# Fitting a minibinder to a greasy face of a dehydrogenase domain

How do you cover a protein surface that offers mostly hydrocarbon? This site is rich in valine, leucine, isoleucine and phenylalanine, which give a partner few hydrogen bonds to steer by. A binder has to match their shape, excluding water without crowding its own side chains.

The target is a glutamate/phenylalanine/leucine/valine/L-tryptophan dehydrogenase C-terminal domain-containing protein, and the binder is a 63-residue design with two helices. Every structure and binding effect described here is computed, and none is measured.

Target sequence: MITREITKMLFDKTVTIAIQGFGNVGSVAAKVLSDFNFKIVAVSDYYGGVYSPDGLDVNHLIEHVEKENTVSTYPKGDKISNKELLELDVDLLIPAAVESVIHSGNADEIKANVVVEAANAPITYEADKVLNERGITIVPDILANAGGVVVSYFEWVQGL

Starting binder: DLRALLIRLVYYLMQKAGLLLSLEEAKGSPHYEEIKRFLERELRKTDREIERVMREIAEEKRQ

Computed backbone of the complex, before any changes:
Amino acid sequence: MITREITKMLFDKTVTIAIQGFGNVGSVAAKVLSDFNFKIVAVSDYYGGVYSPDGLDVNHLIEHVEKENTVSTYPKGDKISNKELLELDVDLLIPAAVESVIHSGNADEIKANVVVEAANAPITYEADKVLNERGITIVPDILANAGGVVVSYFEWVQGL
Amino acid sequence: DLRALLIRLVYYLMQKAGLLLSLEEAKGSPHYEEIKRFLERELRKTDREIERVMREIAEEKRQ
């Protein structure tokens, strides 16, 4: 109940986030993060994305996607390409859809301070080296380890 | 420092997102109630870690 007020008090500025991908992973991540007064400024899917520097209403966006099956038709904010999203000047960039979306061709253009992996191998080996050399922190994909593997393990151990 | 604590906070928030997704996926399992109890216990642990990190951030800012 105190998360939004405490987050505002703890950080002198609002932390900004861009999420590449708004399927199951991207939308749940956006929901959890938005409860902590992090500002989700951009999201995208295969068809494109939306950007609002003042922040997106994640619940409204989720409702839109339930009806329209894409974020690209969302009526608020500005349209943004996936390429433009990856290159936004944000605190956190979360690749949450496809492998190798960050690669040697664009690793030098990443402006985020922290890249949080939420997809299978979203950063190529070569790009990882470039980002590390640039002092950008990469948080590895914890989502695959925290839940999906655990559920599969229980099913296998119990003879499912 | 505050940057390291922010990264730890984000780590646990992503862990929470993963556990919530797993809870939804488990609904199709014949062992759903058992898996649910396990995941809910892990969620409570994750929430406690988030609270601890938030306190550490508050303490760090007072310095």

A script picks the mutations, all in the binder. Each mutant is built from the best design so far, the parent, and compared with it.

## L to I at position 13, A to R at position 17

In the first helix, L13 nestles among target V32, L33, F36 and F38, while A17 meets target V28. The binder with these mutations should bind far less avidly than the parent, which stays.

No reliable complex emerges. Isoleucine branches close to the backbone and arginine brings a long, charged chain to a greasy spot, so either could spoil the fit.

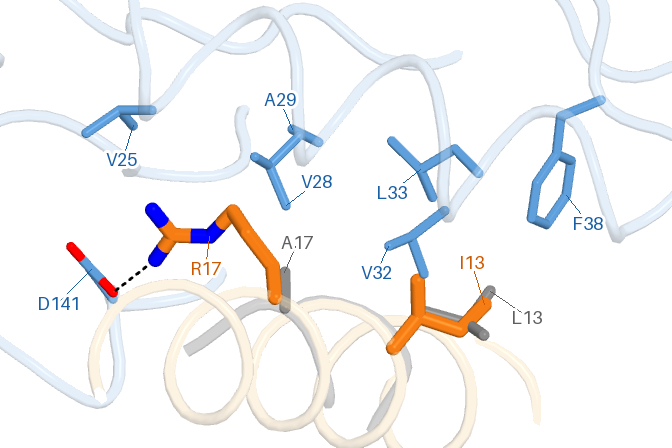
L to I at position 13 and A to R at position 17 near target V28, V32, L33 and F38, with old side chains gray, new ones orange and target residues blue. In every panel, a dashed line is a polar contact in that particular model; the description keeps to bonds found in a majority of the models.

## Y to E at position 11, H to Q at position 31

Y11 rests on target I142, and H31, in the connecting loop, on target Q158. Once both mutations are adopted, the binder is predicted to bind more tightly, and it becomes the parent.

E11 touches target V139 as well as I142, and Q31 keeps the Q158 contact. Glutamate may lay its methylenes on the surface while its charge stays wet, but the credit cannot be divided.

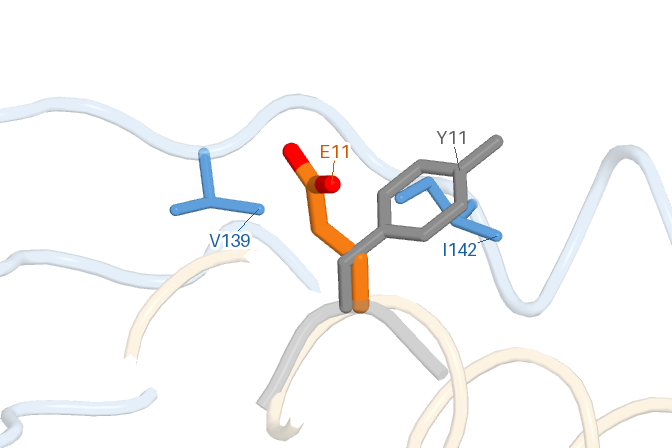
Y to E at position 11, with target V139 and I142.

## L to W at position 20, A to Y at position 58

L20 grazes target V28 and V32, and A58, in the second helix, brushes target L10. With both enlarged, the binder likely ranks below the parent, and the mutant is dropped.

W20 now lies against target V28, and Y58 against target M9 and L10. These added contacts do not explain the setback.

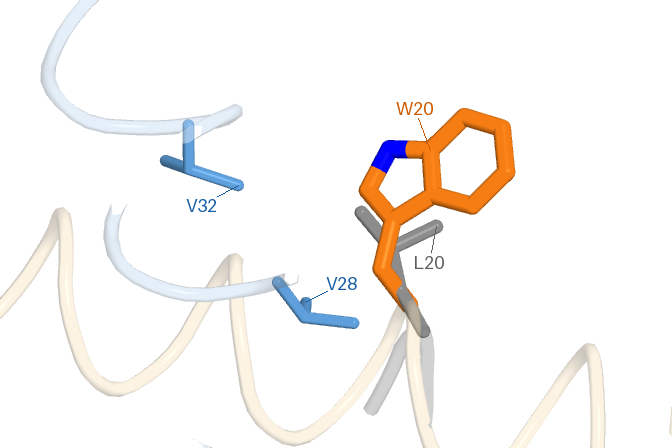
L to W at position 20, with target V28 and V32.

## V to M at position 10, L to N at position 21, K to M at position 61

V10 fits against target F38, L92 and V116, and L21 skims the area around target V25. K61 touches target L10, hydrogen-bonds to the target M9 backbone and forms a salt bridge with target D12. With these mutations, the modelled binder grips far worse, so the parent stands.

M10 trades target V116 for L33, N21 meets target N24, and M61 touches only target M9. The longer chain at position 10 may fit poorly, though losing the lysine's polar bonds could also matter.

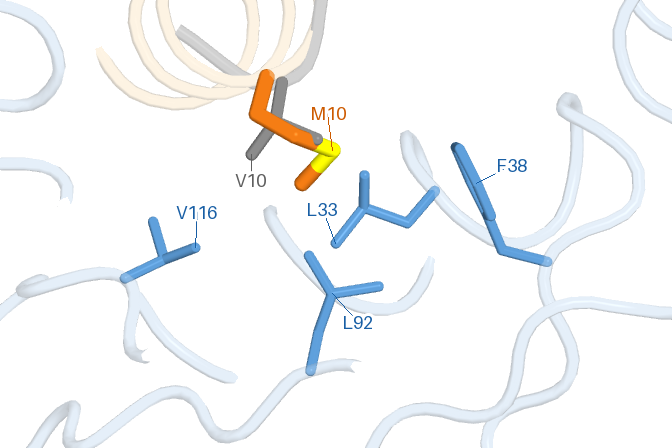
V to M at position 10, with target L33, F38, L92 and V116.

## L to I at position 19, I to R at position 35

L19 sits on target A146, and I35 on target F154. As for this pair of mutations, the binder ends up with about the same predicted affinity, and neither is kept.

I19 only brushes target A146, and R35 finds no lasting partner. Both original contacts seem dispensable.

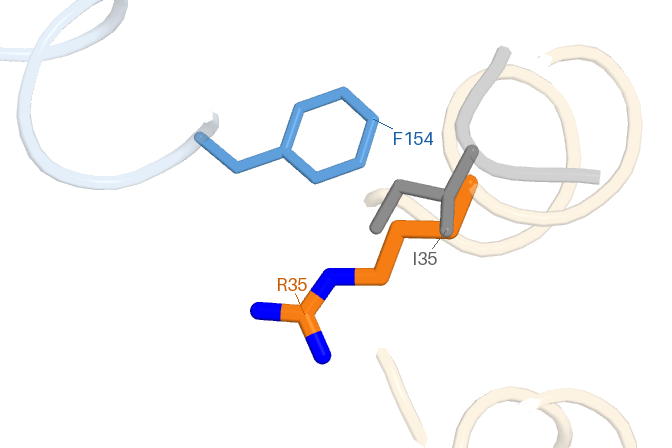
I to R at position 35, with target F154.

## I to M at position 7, A to L at position 17, I to M at position 50

I7 touches target T137, A17 faces target V28, V32 and L143, and I50 meets target F36. The triple mutant should bind much less avidly than the parent and is discarded.

The complex cannot be modelled with confidence. Both mutants that enlarge A17 share this result, suggesting room for little beyond a methyl group, although neither changes it alone.

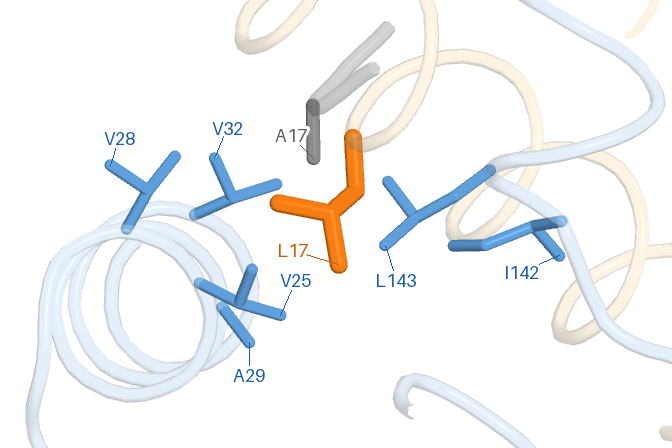
A to L at position 17, with target V28, V32 and L143.

## E to F at position 11, M to S at position 54

E11 lies across target V139 and I142, while M54 touches target I6. Once these mutations are in place, the binder is expected to bind as before, and the parent is retained.

F11 of the binder keeps only target I142, and S54 hardly reaches the target. Position 11 apparently accepts a ring as well as a charge, so glutamate does not look essential.

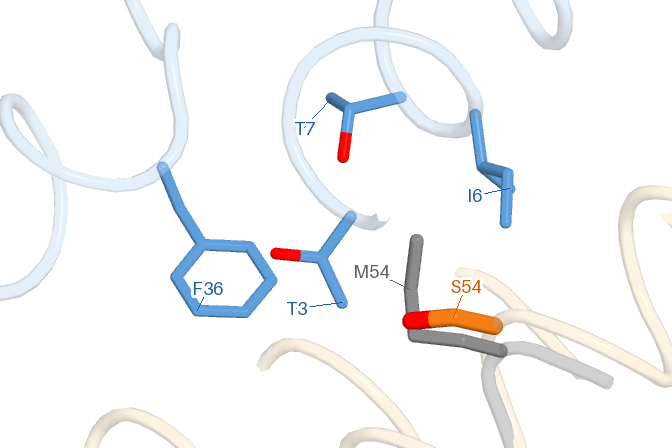
M to S at position 54, with target T3, I6, T7 and F36.

## Q to K at position 15, I to M at position 50

Q15 sits just within reach of target I142 and A146, and I50 leans on target F36. With these mutations, the binder likely ranks alongside the parent, which remains.

K15 is as loosely engaged as the glutamine, and M50 loses steady contact. Methionine at position 50 looks tolerable, pointing to position 7 or 17 as the trouble in the earlier mutant carrying it.

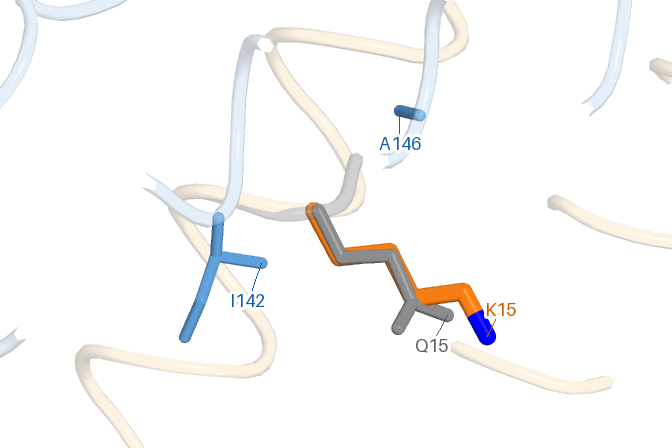
Q to K at position 15, with target I142 and A146.

## I to F at position 7, L to P at position 39

I7 rests on target T137, and L39 on target V150. With this pair, the binder is predicted to grip far worse, and both mutations are rejected.

F7 adds target V114 and P39 still touches target V150, but binder R3 loses its hydrogen bonds. Proline lacks the backbone NH that a helix needs and may distort the second helix; the new ring may also crowd its neighbors.

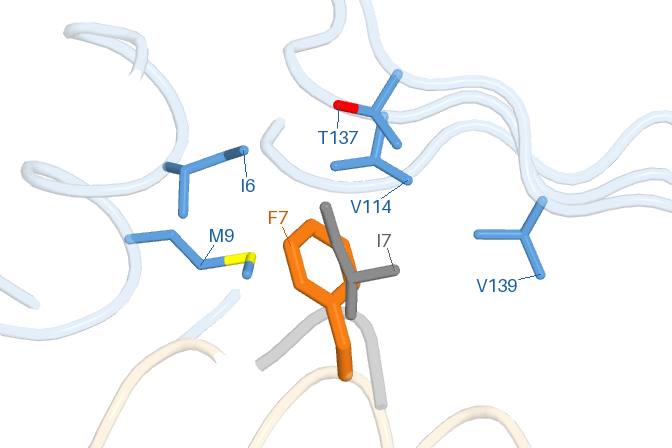
I to F at position 7, with target V114, T137 and V139.

## R to F at position 3, Q to M at position 15

R3 hydrogen-bonds to target T137 and the backbone of target N113, while Q15 grazes target I142 and A146. As for these mutations, the binder ends up binding better in the prediction, and it takes over as parent.

F3 covers target V114 and T137, M15 settles onto target I142 and A146, and binder I7 gains target V114 and V139. Burying nonpolar surface plausibly outweighs hydrogen bonds that water could supply anyway, though either mutation might carry the gain.

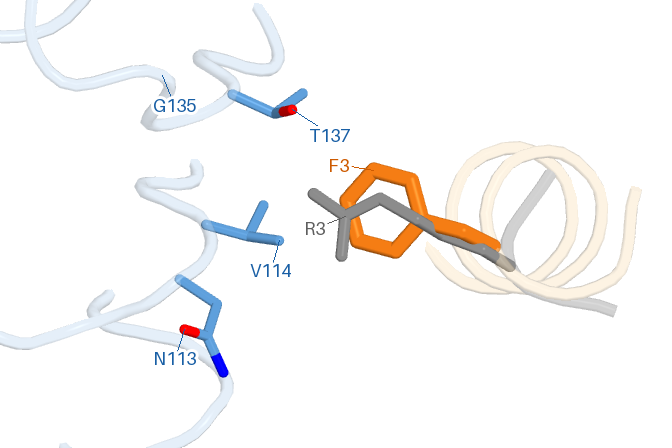
R to F at position 3, with target N113, V114, G135 and T137.

## E to M at position 11, M to W at position 14

E11 touches target I142, and M14 reaches among target A29, V116, I142 and L143. The binder with these mutations should bind far less avidly, leaving the parent in place.

M11 adds target V139. W14 touches a wider set, including target V25, L33, I94 and A118, but binder F3, L9 and K16 each lose a contact. The rigid indole probably overfills the space and shifts the helix.

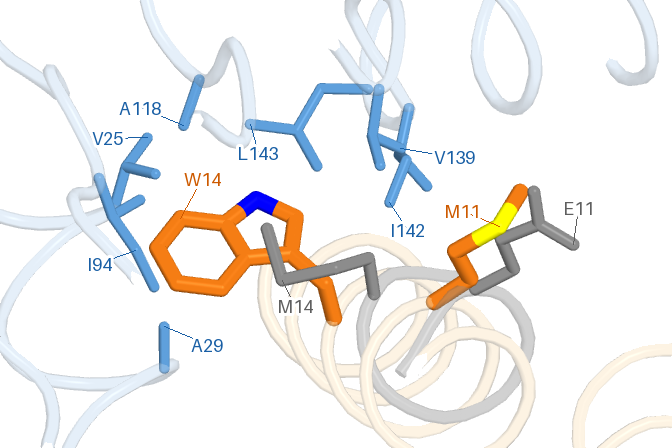
M to W at position 14 and E to M at position 11, with target V25, A29, I94, I142 and L143.

## L to S at position 9, L to M at position 13

L9 lies on target F36 and F38, and L13 contacts both of these plus target V32 and L33. Once the pair is adopted, computed binding is essentially unchanged, so the parent continues.

S9 nearly lets go of the target, whereas M13 keeps all four partners. Like leucine, methionine is nonpolar and unbranched next to the backbone, which may let it stand in.

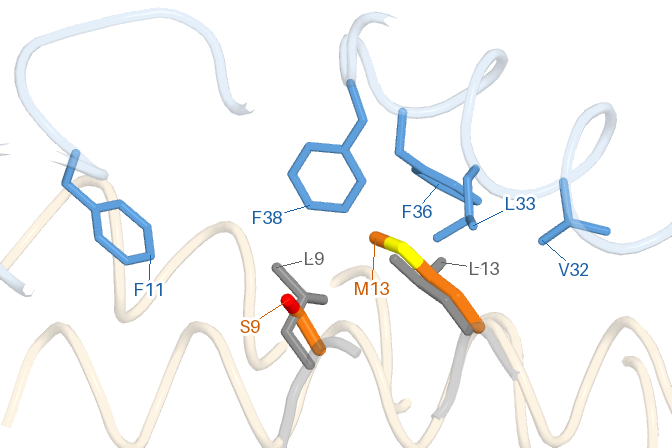
L to M at position 13 and L to S at position 9, with target V32, L33, F36 and F38.

## L to F at position 6, L to Y at position 9, F to Y at position 38

Binder L6 touches target F11, L9 meets target F36 and F38, and the binder's own F38 lies on target V150, Y153 and F154. With all three mutations, the binder likely ranks above the parent, and they are carried forward.

F6 spreads across target L10, V15, F38 and L92. Y9 retains only target F38, and Y38 only target Y153. Better filling by F6 is an appealing explanation, but no mutant isolates it.

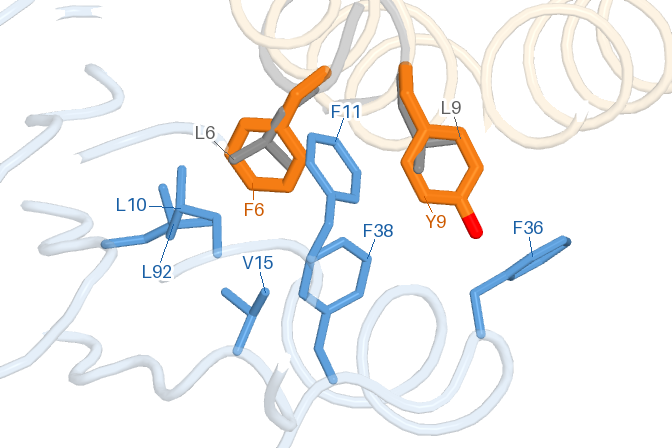
L to F at position 6 and L to Y at position 9, with target L10, V15, F38 and L92.

## F to H at position 3, E to Y at position 11

F3 now touches target T3, I6, V114 and T137, and E11 spans target V139 and I142. With these mutations, the modelled binder grips worse, and neither is kept.

H3 exchanges its packing for a hydrogen bond to target T137, while Y11 holds only target I142. The lost nonpolar cover may be responsible, but tyrosine at position 11 also appeared in the weaker member of an earlier pair.

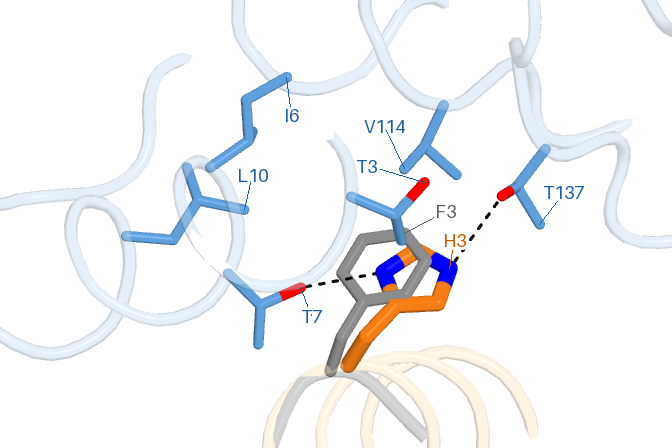
F to H at position 3, with target T3, I6, V114 and T137.

## I to M at position 7, L to Q at position 13

I7 contacts target V114 and V139, and L13 occupies the cluster of target V32, L33, F36 and F38. As for this mutant, its predicted binding ends up far worse, so the parent holds.

M7 keeps both partners. Q13 hydrogen-bonds to the target V32 backbone but loses both phenylalanines. Burying an amide here is probably costly, although methionine at position 7 has now appeared in two poor mutants.

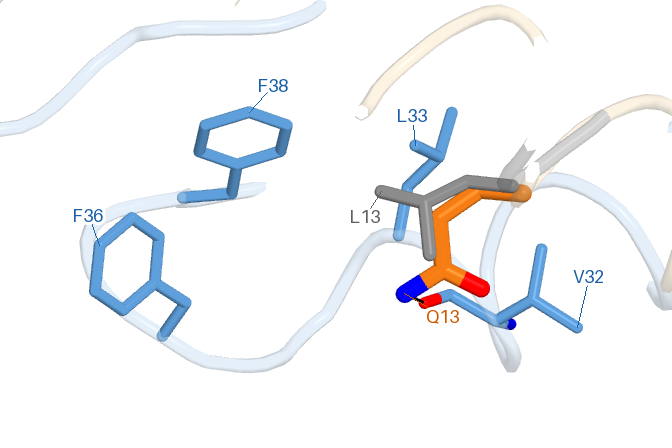
L to Q at position 13, with target V32, L33, F36 and F38.

## E to F at position 34, Y to L at position 38

E34 just reaches target Y153, on which Y38 rests. The binder with these mutations should bind about as avidly as the parent, which is retained.

F34 engages target Y153 and F154, and L38 keeps Y153. This stretch of the second helix seems tolerant, with extra contact bringing no net reward.

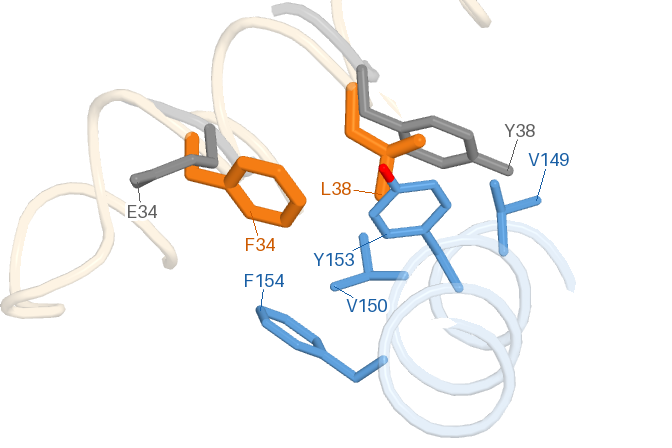
Y to L at position 38 and E to F at position 34, with target V150, Y153 and F154.

## S to A at position 22, Q to D at position 31

S22 skims target A146, G147 and V150, and Q31 brushes target F154. Once both are mutated, the binder is expected to bind as before, and the parent stays.

Neither new side chain holds a steady contact, suggesting that these positions contribute little in this parent.

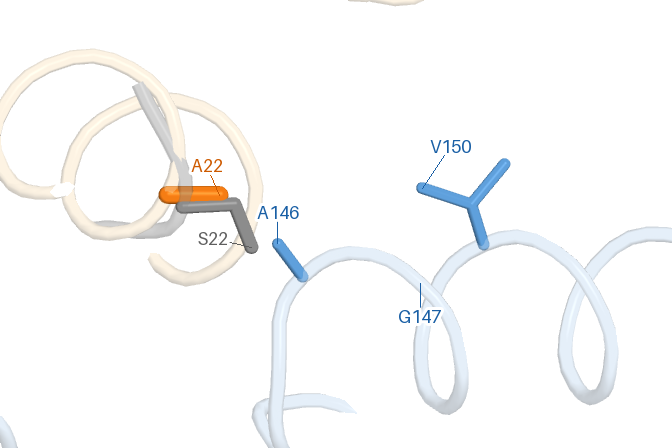
S to A at position 22, with target A146, G147 and V150.

## K to F at position 16, I to P at position 57

K16 lies along target V32 and F36, and I57 touches target F11. With these mutations, the binder likely ranks far below the parent, and the mutant is set aside.

Both new residues lose touch with the target. A ring may be unable to follow lysine's flexible path, while proline may disrupt the end of the second helix.

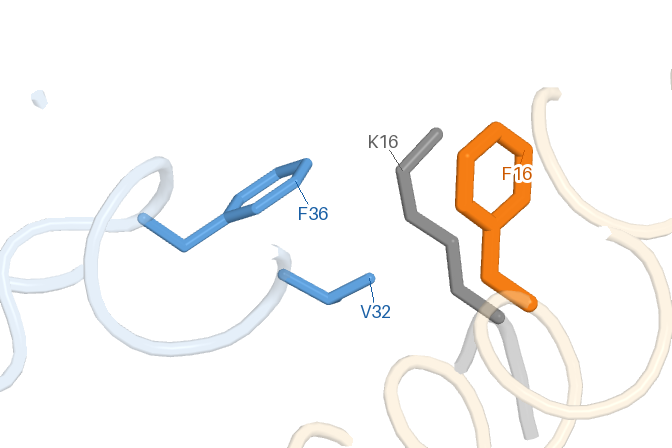
K to F at position 16, with target V32 and F36.

## Y to F at position 9, V to A at position 10

Y9 rests on target F38, and V10 on target L92 and V116. With this pair, the binder is predicted to grip much worse, so the parent is kept.

F9 adds target F36, but A10 makes no lasting contact. Because position 9 has tolerated even serine, a cavity left at position 10 is the likelier cause.

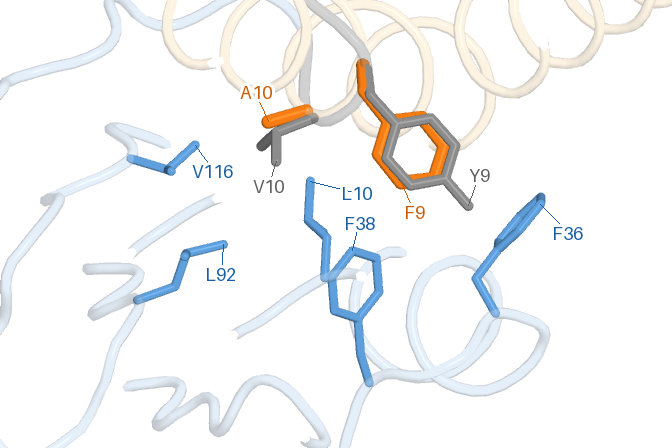
Y to F at position 9 and V to A at position 10, with target F36, F38, L92 and V116.

## What this target wants

The best design carries F3, F6, Y9, E11, M15, Q31 and Y38. Its modelled interface is confident, and it is predicted to bind far better than the starting binder.

Final binder: DLFALFIRYVEYLMMKAGLLLSLEEAKGSPQYEEIKRYLERELRKTDREIERVMREIAEEKRQ

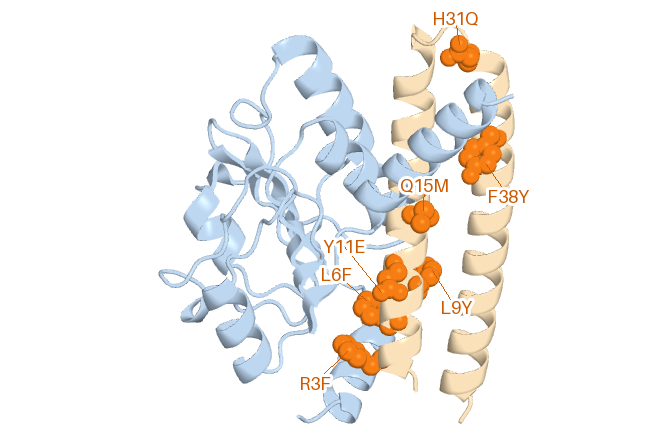
The final complex, with the target pale blue, the binder pale orange and side chains that differ from the start as orange spheres.

The predictions favor a first helix that carries the interface with well-sized nonpolar side chains, although paired mutations leave each individual assignment an inference. Phenylalanine suits position 3, over target V114 and T137, and position 6, against target L10, V15, F38 and L92. Methionine suits position 15, beside target I142 and A146.

At the center, they favor isoleucine at binder position 7, valine at 10, leucine or methionine at 13, methionine at 14 and alanine at 17. Positions 9, 22 and 31, and much of the second helix's contact face, look more forgiving.

The predictions argue against enlarging positions 14 or 17, resizing position 10, making position 13 polar, or putting proline in the second helix. Extra bulk appears to help only where the target leaves room for it.